The starting design is an 84-residue minibinder that lays its second and third helices against a helical face of molybdenum cofactor biosynthesis protein 1 from ray-finned fish (Actinopteri).

Target sequence: MQALIMVEPKPLSKRGRASVVDVGGKLVTHHSAVARAAVRHGEKAFKLVSQNQQAKGYALTVSQIAGILAAKQTSSLIPLCHPLTLDKVNVSLQLEESGWFAAIKATCLTSGRTGVEMEALTAASVAALTFYDMCKAVTHDIVIQELKLLSKDFQQAT

Starting binder: SLYERVLRLADFFEEEVEKSSDLDSNEKKALSNLAKIFRDILREKEDNDNDNDEDARRFFRKLKRLFMVFLPDSSPDKLDEFLD

The two are predicted to dock like this:
């Protein structure tokens, strides 16, 4: 019993194992990531949403909120993602008449030791699913397209 | 009326959003905008036909969920008082 209590699991090494948490002292970095997705919902659904300002505002705002929620809950969904505090979550949707789709962009920022790529991707994914849900009563031909990371960046705090 | 009570809850939600130190400015804008949309829908439904309070109860449940997720320090038991 006593030996089991005193043993701490060691993190994986830097050569493909988990690294020690405190590497290089107390450096803080600012991490950002931008992800995208597109929801092709077709001419009929596009026109219904875009030509009624209340419907447009509702669909875009609900999708935006869902994406923000998802970014905050990424560690509960992606098993190898650790909890982190986000400094900023921005989710935007833009209706694109050329192609009858909603263009989704999710931006996440944090100050810490890890990137926020998965938080941005999760936000874009769930915003896309939510917009799909808003349009599904109108059409069955909805496609979520091109979920991808647009950029990531970090800047060492001085 | 039930609509009026849920409208007051939407106002309270927006006030708590603005006061929060845990929400960033983009979250506050999105949540405030949603509260405004909910109020507009509720007022339209109250004016046109309120023989059935089901829409007001549905929006109450949506607002309660948003409180629990975004403003968890708000007292959930006090939210039910808006329905009395």

Along binder helix 2, A30, L31, L34 and I37 cover a target patch made of G57, Y58, T61, Q64 and I65, while E27 forms a salt bridge with target K72. From helix 3, V69 rests on target L69, and F70 on target I68, L69 and K72. At one edge, binder D24 and N26 reach a target strand at K88, V89 and N90.

All structures and outcomes here are computed predictions, with no experiment to confirm them. Each mutant is made from, and compared with, the best design so far, called the template.

## Mutant 1: D40->L

Binder D40, on helix 2, only grazes target Q54. Replacing it with leucine is predicted to be harmful, and the template stays. The mutant has no reliable placement on the target, so the cause is unclear, though a greasy side chain may be a poor neighbor for a polar glutamine.

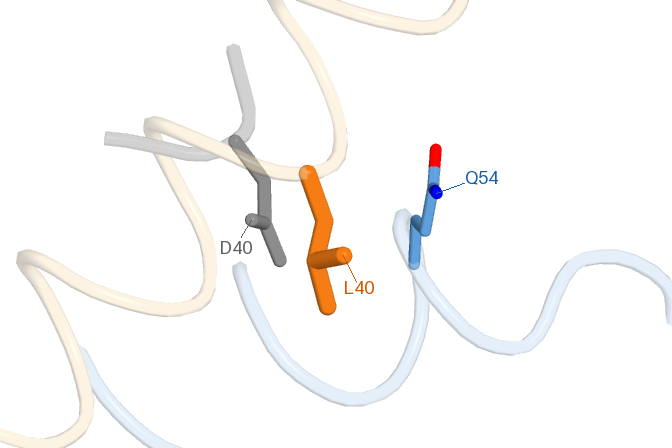
D40->L beside target Q54, with the old side chain in gray, the new one in orange and target residues in blue. In every panel, a dashed line is a polar contact in that particular model; the text counts only contacts that most of the models share.

## Mutant 2: N33->L + D40->L

The same leucine now comes with another at binder N33, which lightly touches target T61. The pair is expected to reduce affinity and is dropped. The binding geometry is again uncertain. L33 does not rescue L40, but its own effect cannot be separated out.

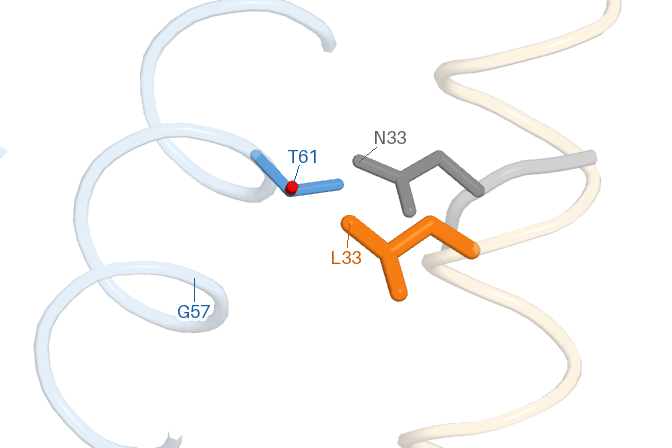
N33->L with target G57 and T61.

## Mutant 3: E27->N + L66->F + F70->Y

Binder E27 pairs with target K72, L66 brushes target I65, and F70 covers target I68, L69 and K72. Replacing all three is predicted to be harmful, so none is kept. No dependable pose emerges. Losing a charge pair, adding bulk and bringing a hydroxyl to a hydrophobic patch are all possible causes.

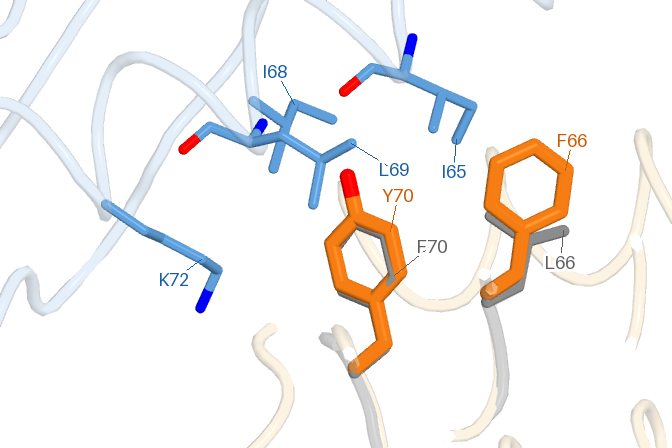
F70->Y and L66->F laid onto the template's pose, with target I65, I68, L69 and K72.

## Mutant 4: E27->Q + N33->F

Glutamine replaces the binder glutamate that pairs with target K72, and phenylalanine replaces the asparagine near target T61. Affinity is expected to fall, and the template is unchanged. The new contacts cannot be read with confidence. As in mutant 3, the missing negative charge is a suspect, but neither mutant tests it alone.

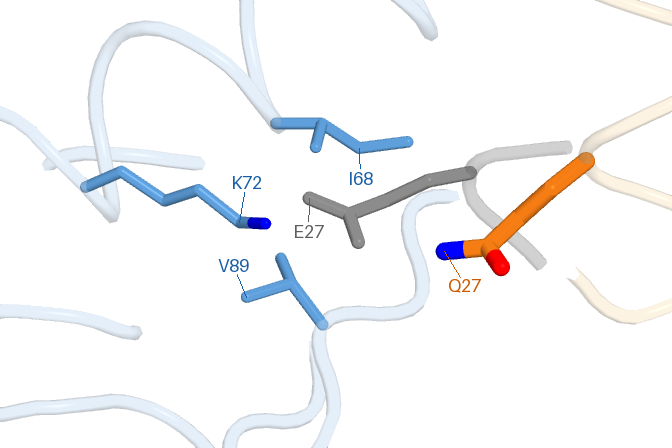
E27->Q with target I68, K72 and V89.

## Mutant 5: F38->I + L66->V

Two hydrophobic binder residues shrink: F38 on helix 2, which skims target Y58, and L66 on helix 3, which skims target I65. The combination is predicted to be helpful and becomes the template.

I38 still makes only slight contact, and V66 has no consistent target partner. Elsewhere, binder L34 loses its packing on target T61, while target Q54 gains packing from binder I41 and hydrogen bonds from E44 and the D40 backbone. The smaller side chains may together let helix 2 settle toward Q54.

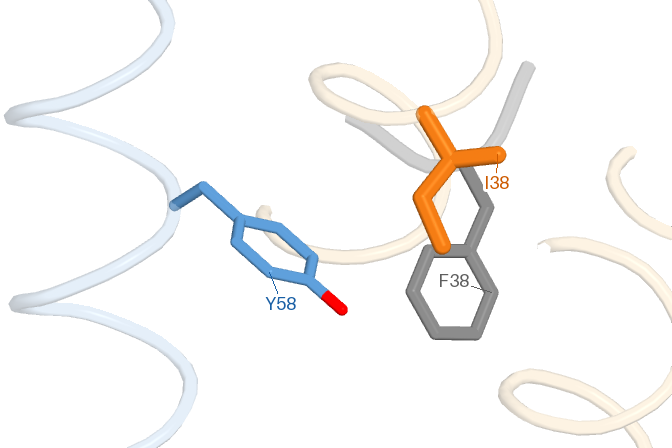
F38->I beside target Y58.

## Mutant 6: I37->M

Binder I37 sits against target G57, Y58 and T61. Methionine here is expected to reduce affinity, so isoleucine stays. The mutant cannot be placed confidently. A compact, branched side chain may fit the surface over the glycine better than a long, flexible one.

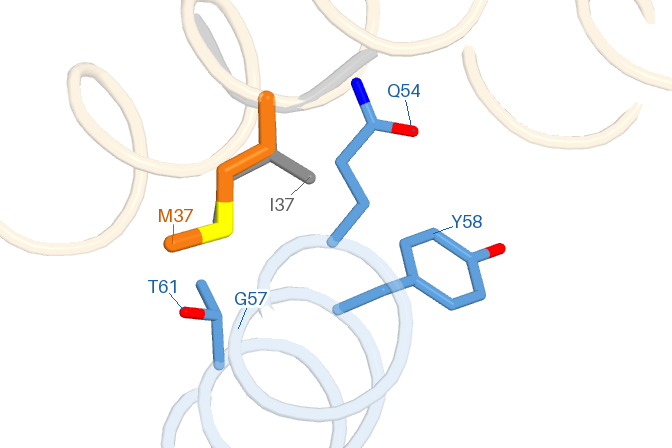
I37->M laid onto the template's pose, with target Q54, G57, Y58 and T61.

## Mutant 7: E44->D

This replacement shortens binder E44, which hydrogen-bonds to target Q54. It is predicted to be harmless but brings no gain, and the template keeps E44. Aspartate makes the same hydrogen bond, suggesting that either length can reach.

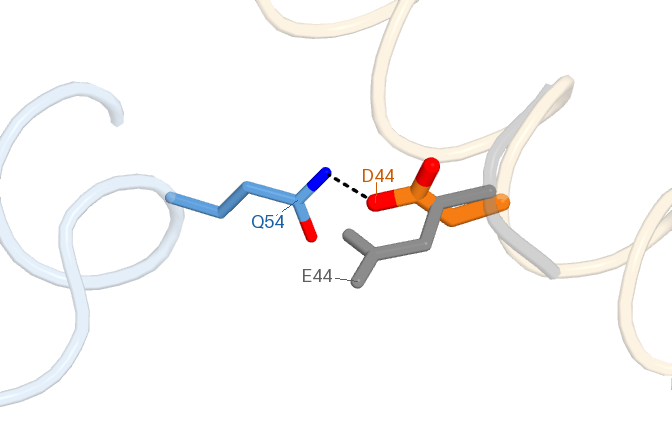
E44->D beside target Q54.

## Mutant 8: L31->M

On helix 2, binder L31 presses against target I65. A methionine in its place is predicted to be harmful and is not carried forward. M31 hardly meets I65, so leucine's branched shape probably fills this spot better.

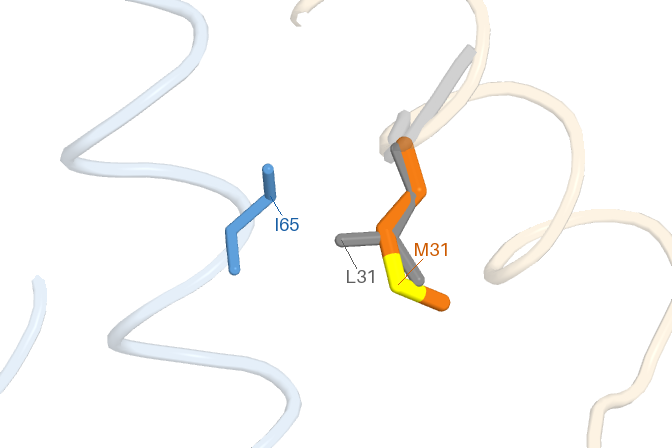
L31->M beside target I65.

## Mutant 9: D24->E + D40->K + K62->E

In the template, binder loop residue D24 lies loosely by target D87, K88 and V89. The binder's D40 backbone hydrogen-bonds to target Q54, and its K62, on helix 3, to target Y58. Together the replacements are expected to enhance affinity, and all three enter the template.

The longer E24 lies against target K88, K40 only grazes target Q54, and E62 keeps the bond to target Y58. Better reach toward a positive lysine may help, as may the rearranged charges, but no single replacement can take the credit.

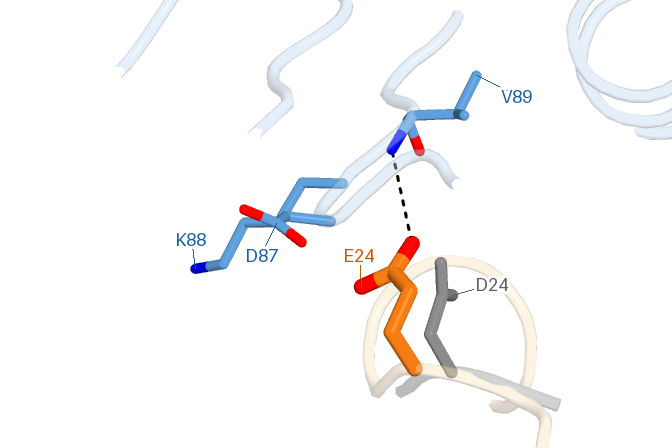
D24->E with target D87, K88 and V89.

## Mutant 10: N26->Y + A30->H + R58->W

Binder N26 lightly touches the target strand from K88 to N90, A30 sits against target Q64, and R58 brushes target Y58. Putting rings at all three positions is predicted to be very harmful, and the template stands. There is no trustworthy pose to inspect. Crowding is plausible, particularly where alanine gives way to histidine.

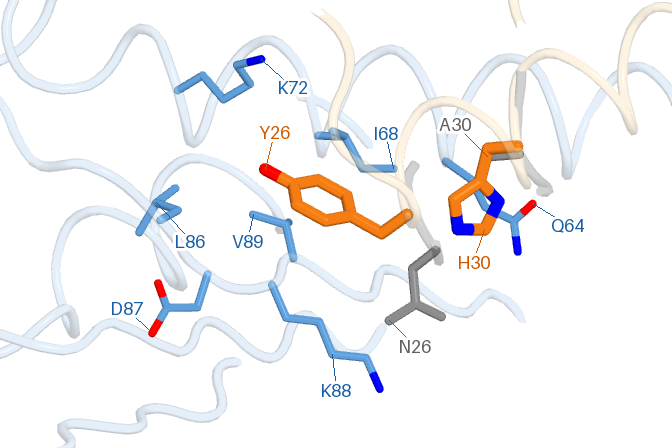
N26->Y and A30->H with target Q64, I68, K72 and L86 through V89.

## Mutant 11: F70->D

Binder F70 now spans target I65, I68, L69 and K72. Aspartate is expected to reduce affinity sharply, so F70 remains. The mutant finds no convincing placement. Although an acid could in principle pair with K72, it probably leaves the hydrophobic patch uncovered and is costly to bury there.

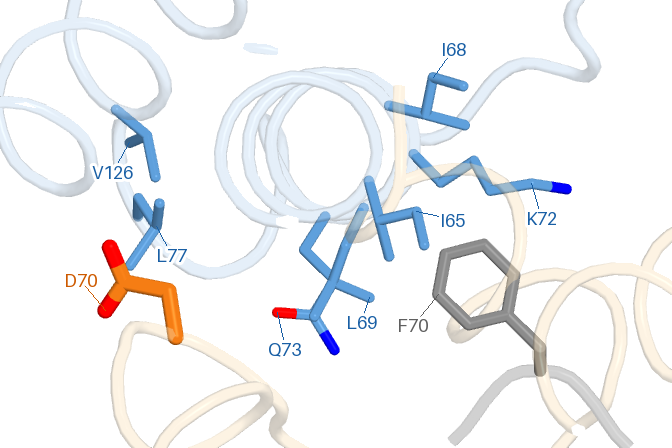
F70->D laid onto the template's pose, with target residues including I65, I68, L69 and K72.

## Mutant 12: L34->F

Binder L34 lies between target Y58 and I65. Enlarging it to phenylalanine leaves predicted affinity about the same, and leucine is retained. The ring contacts target T61, V62 and I65, apparently trading one set of packing partners for a comparable one.

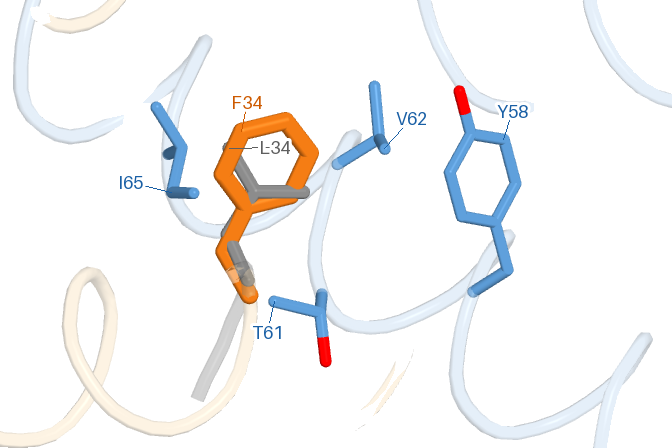
L34->F with target Y58, T61, V62 and I65.

## Mutant 13: E62->V

Binder E62 hydrogen-bonds to target Y58, as lysine did before it. Valine is predicted to be helpful here and joins the template. V62 gives up the bond and scarcely touches the tyrosine, but binder I38 now packs against it. Nonpolar surroundings may suit this ring better than a hydrogen bond from a charged side chain.

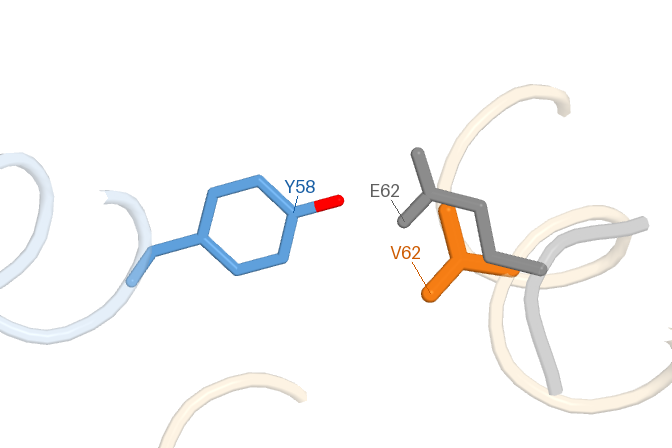
E62->V beside target Y58.

## Mutant 14: N26->D + E44->D

In this template, binder N26 hydrogen-bonds to the backbone of target V89, and binder E44 to target Q54. Changing both to aspartate is predicted to be harmless, with no advantage, and neither is adopted.

D26 forms a salt bridge with target K88 and a hydrogen bond with target N90, while D44 keeps the bond to Q54. The new interactions may simply offset the lost backbone bond.

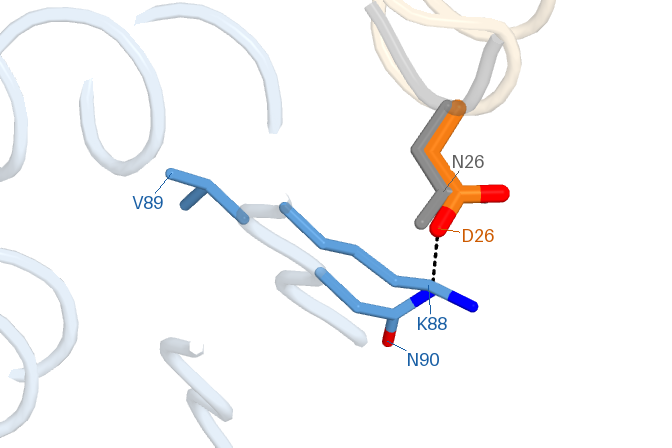
N26->D with target K88, V89 and N90.

## Mutant 15: F59->K

From helix 3, binder F59 leans on target Y58. Lysine in its place is expected to enhance affinity and is kept. K59 still packs against the tyrosine, and binder L34 regains its contact with target T61. Lysine's hydrocarbon stem may preserve the packing while its flexibility lets the helices settle, though the contacts do not establish this.

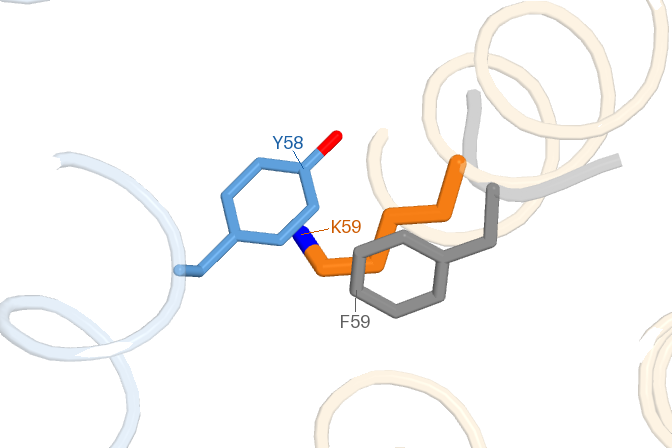
F59->K beside target Y58.

## The resulting design

Mutant 15 is the best design overall, with predicted binding far better than the start. It carries D24->E + F38->I + D40->K + F59->K + K62->V + L66->V.

Final binder: SLYERVLRLADFFEEEVEKSSDLESNEKKALSNLAKIIRKILREKEDNDNDNDEDARRKFRVLKRVFMVFLPDSSPDKLDEFLD

Its interface is modelled with confidence, and includes a hydrogen bond from binder N33 to target T61 and packing of binder V66 against target I65.

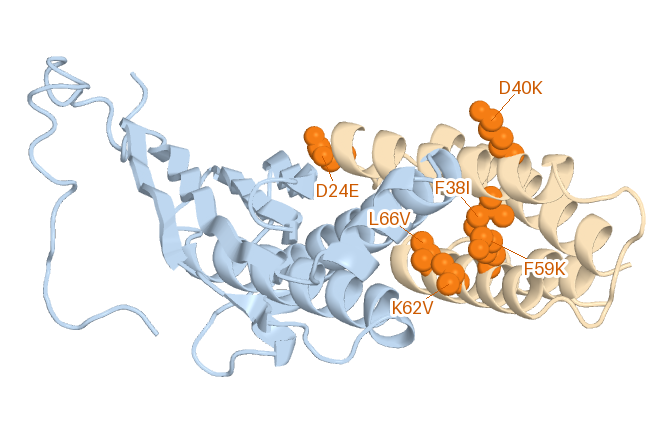
The final complex, with the target in pale blue, the binder in pale orange and side chains that differ from the start as orange spheres.

## What this target wants

The predictions favor well-fitted hydrophobic side chains along the target's helical face: binder L31 on I65, I37 over G57 and Y58, and F70 across I65, I68 and L69, with V69 alongside. Position 34 accepts leucine or phenylalanine. Around target Y58, they favor isoleucine at binder position 38, lysine at 59 and valine at 62, although I38 is tested only together with V66.

The edges suit polar partners: binder E27 for target K72, either acid at 44 for target Q54, and E24 with asparagine or aspartate at 26 for the target strand.

The predictions argue against aspartate at binder position 70, methionine at 31 or 37, and leucine at 40. Neutralizing E27 or putting rings at 26, 30 and 58 also looks risky, though that evidence comes only from combined replacements.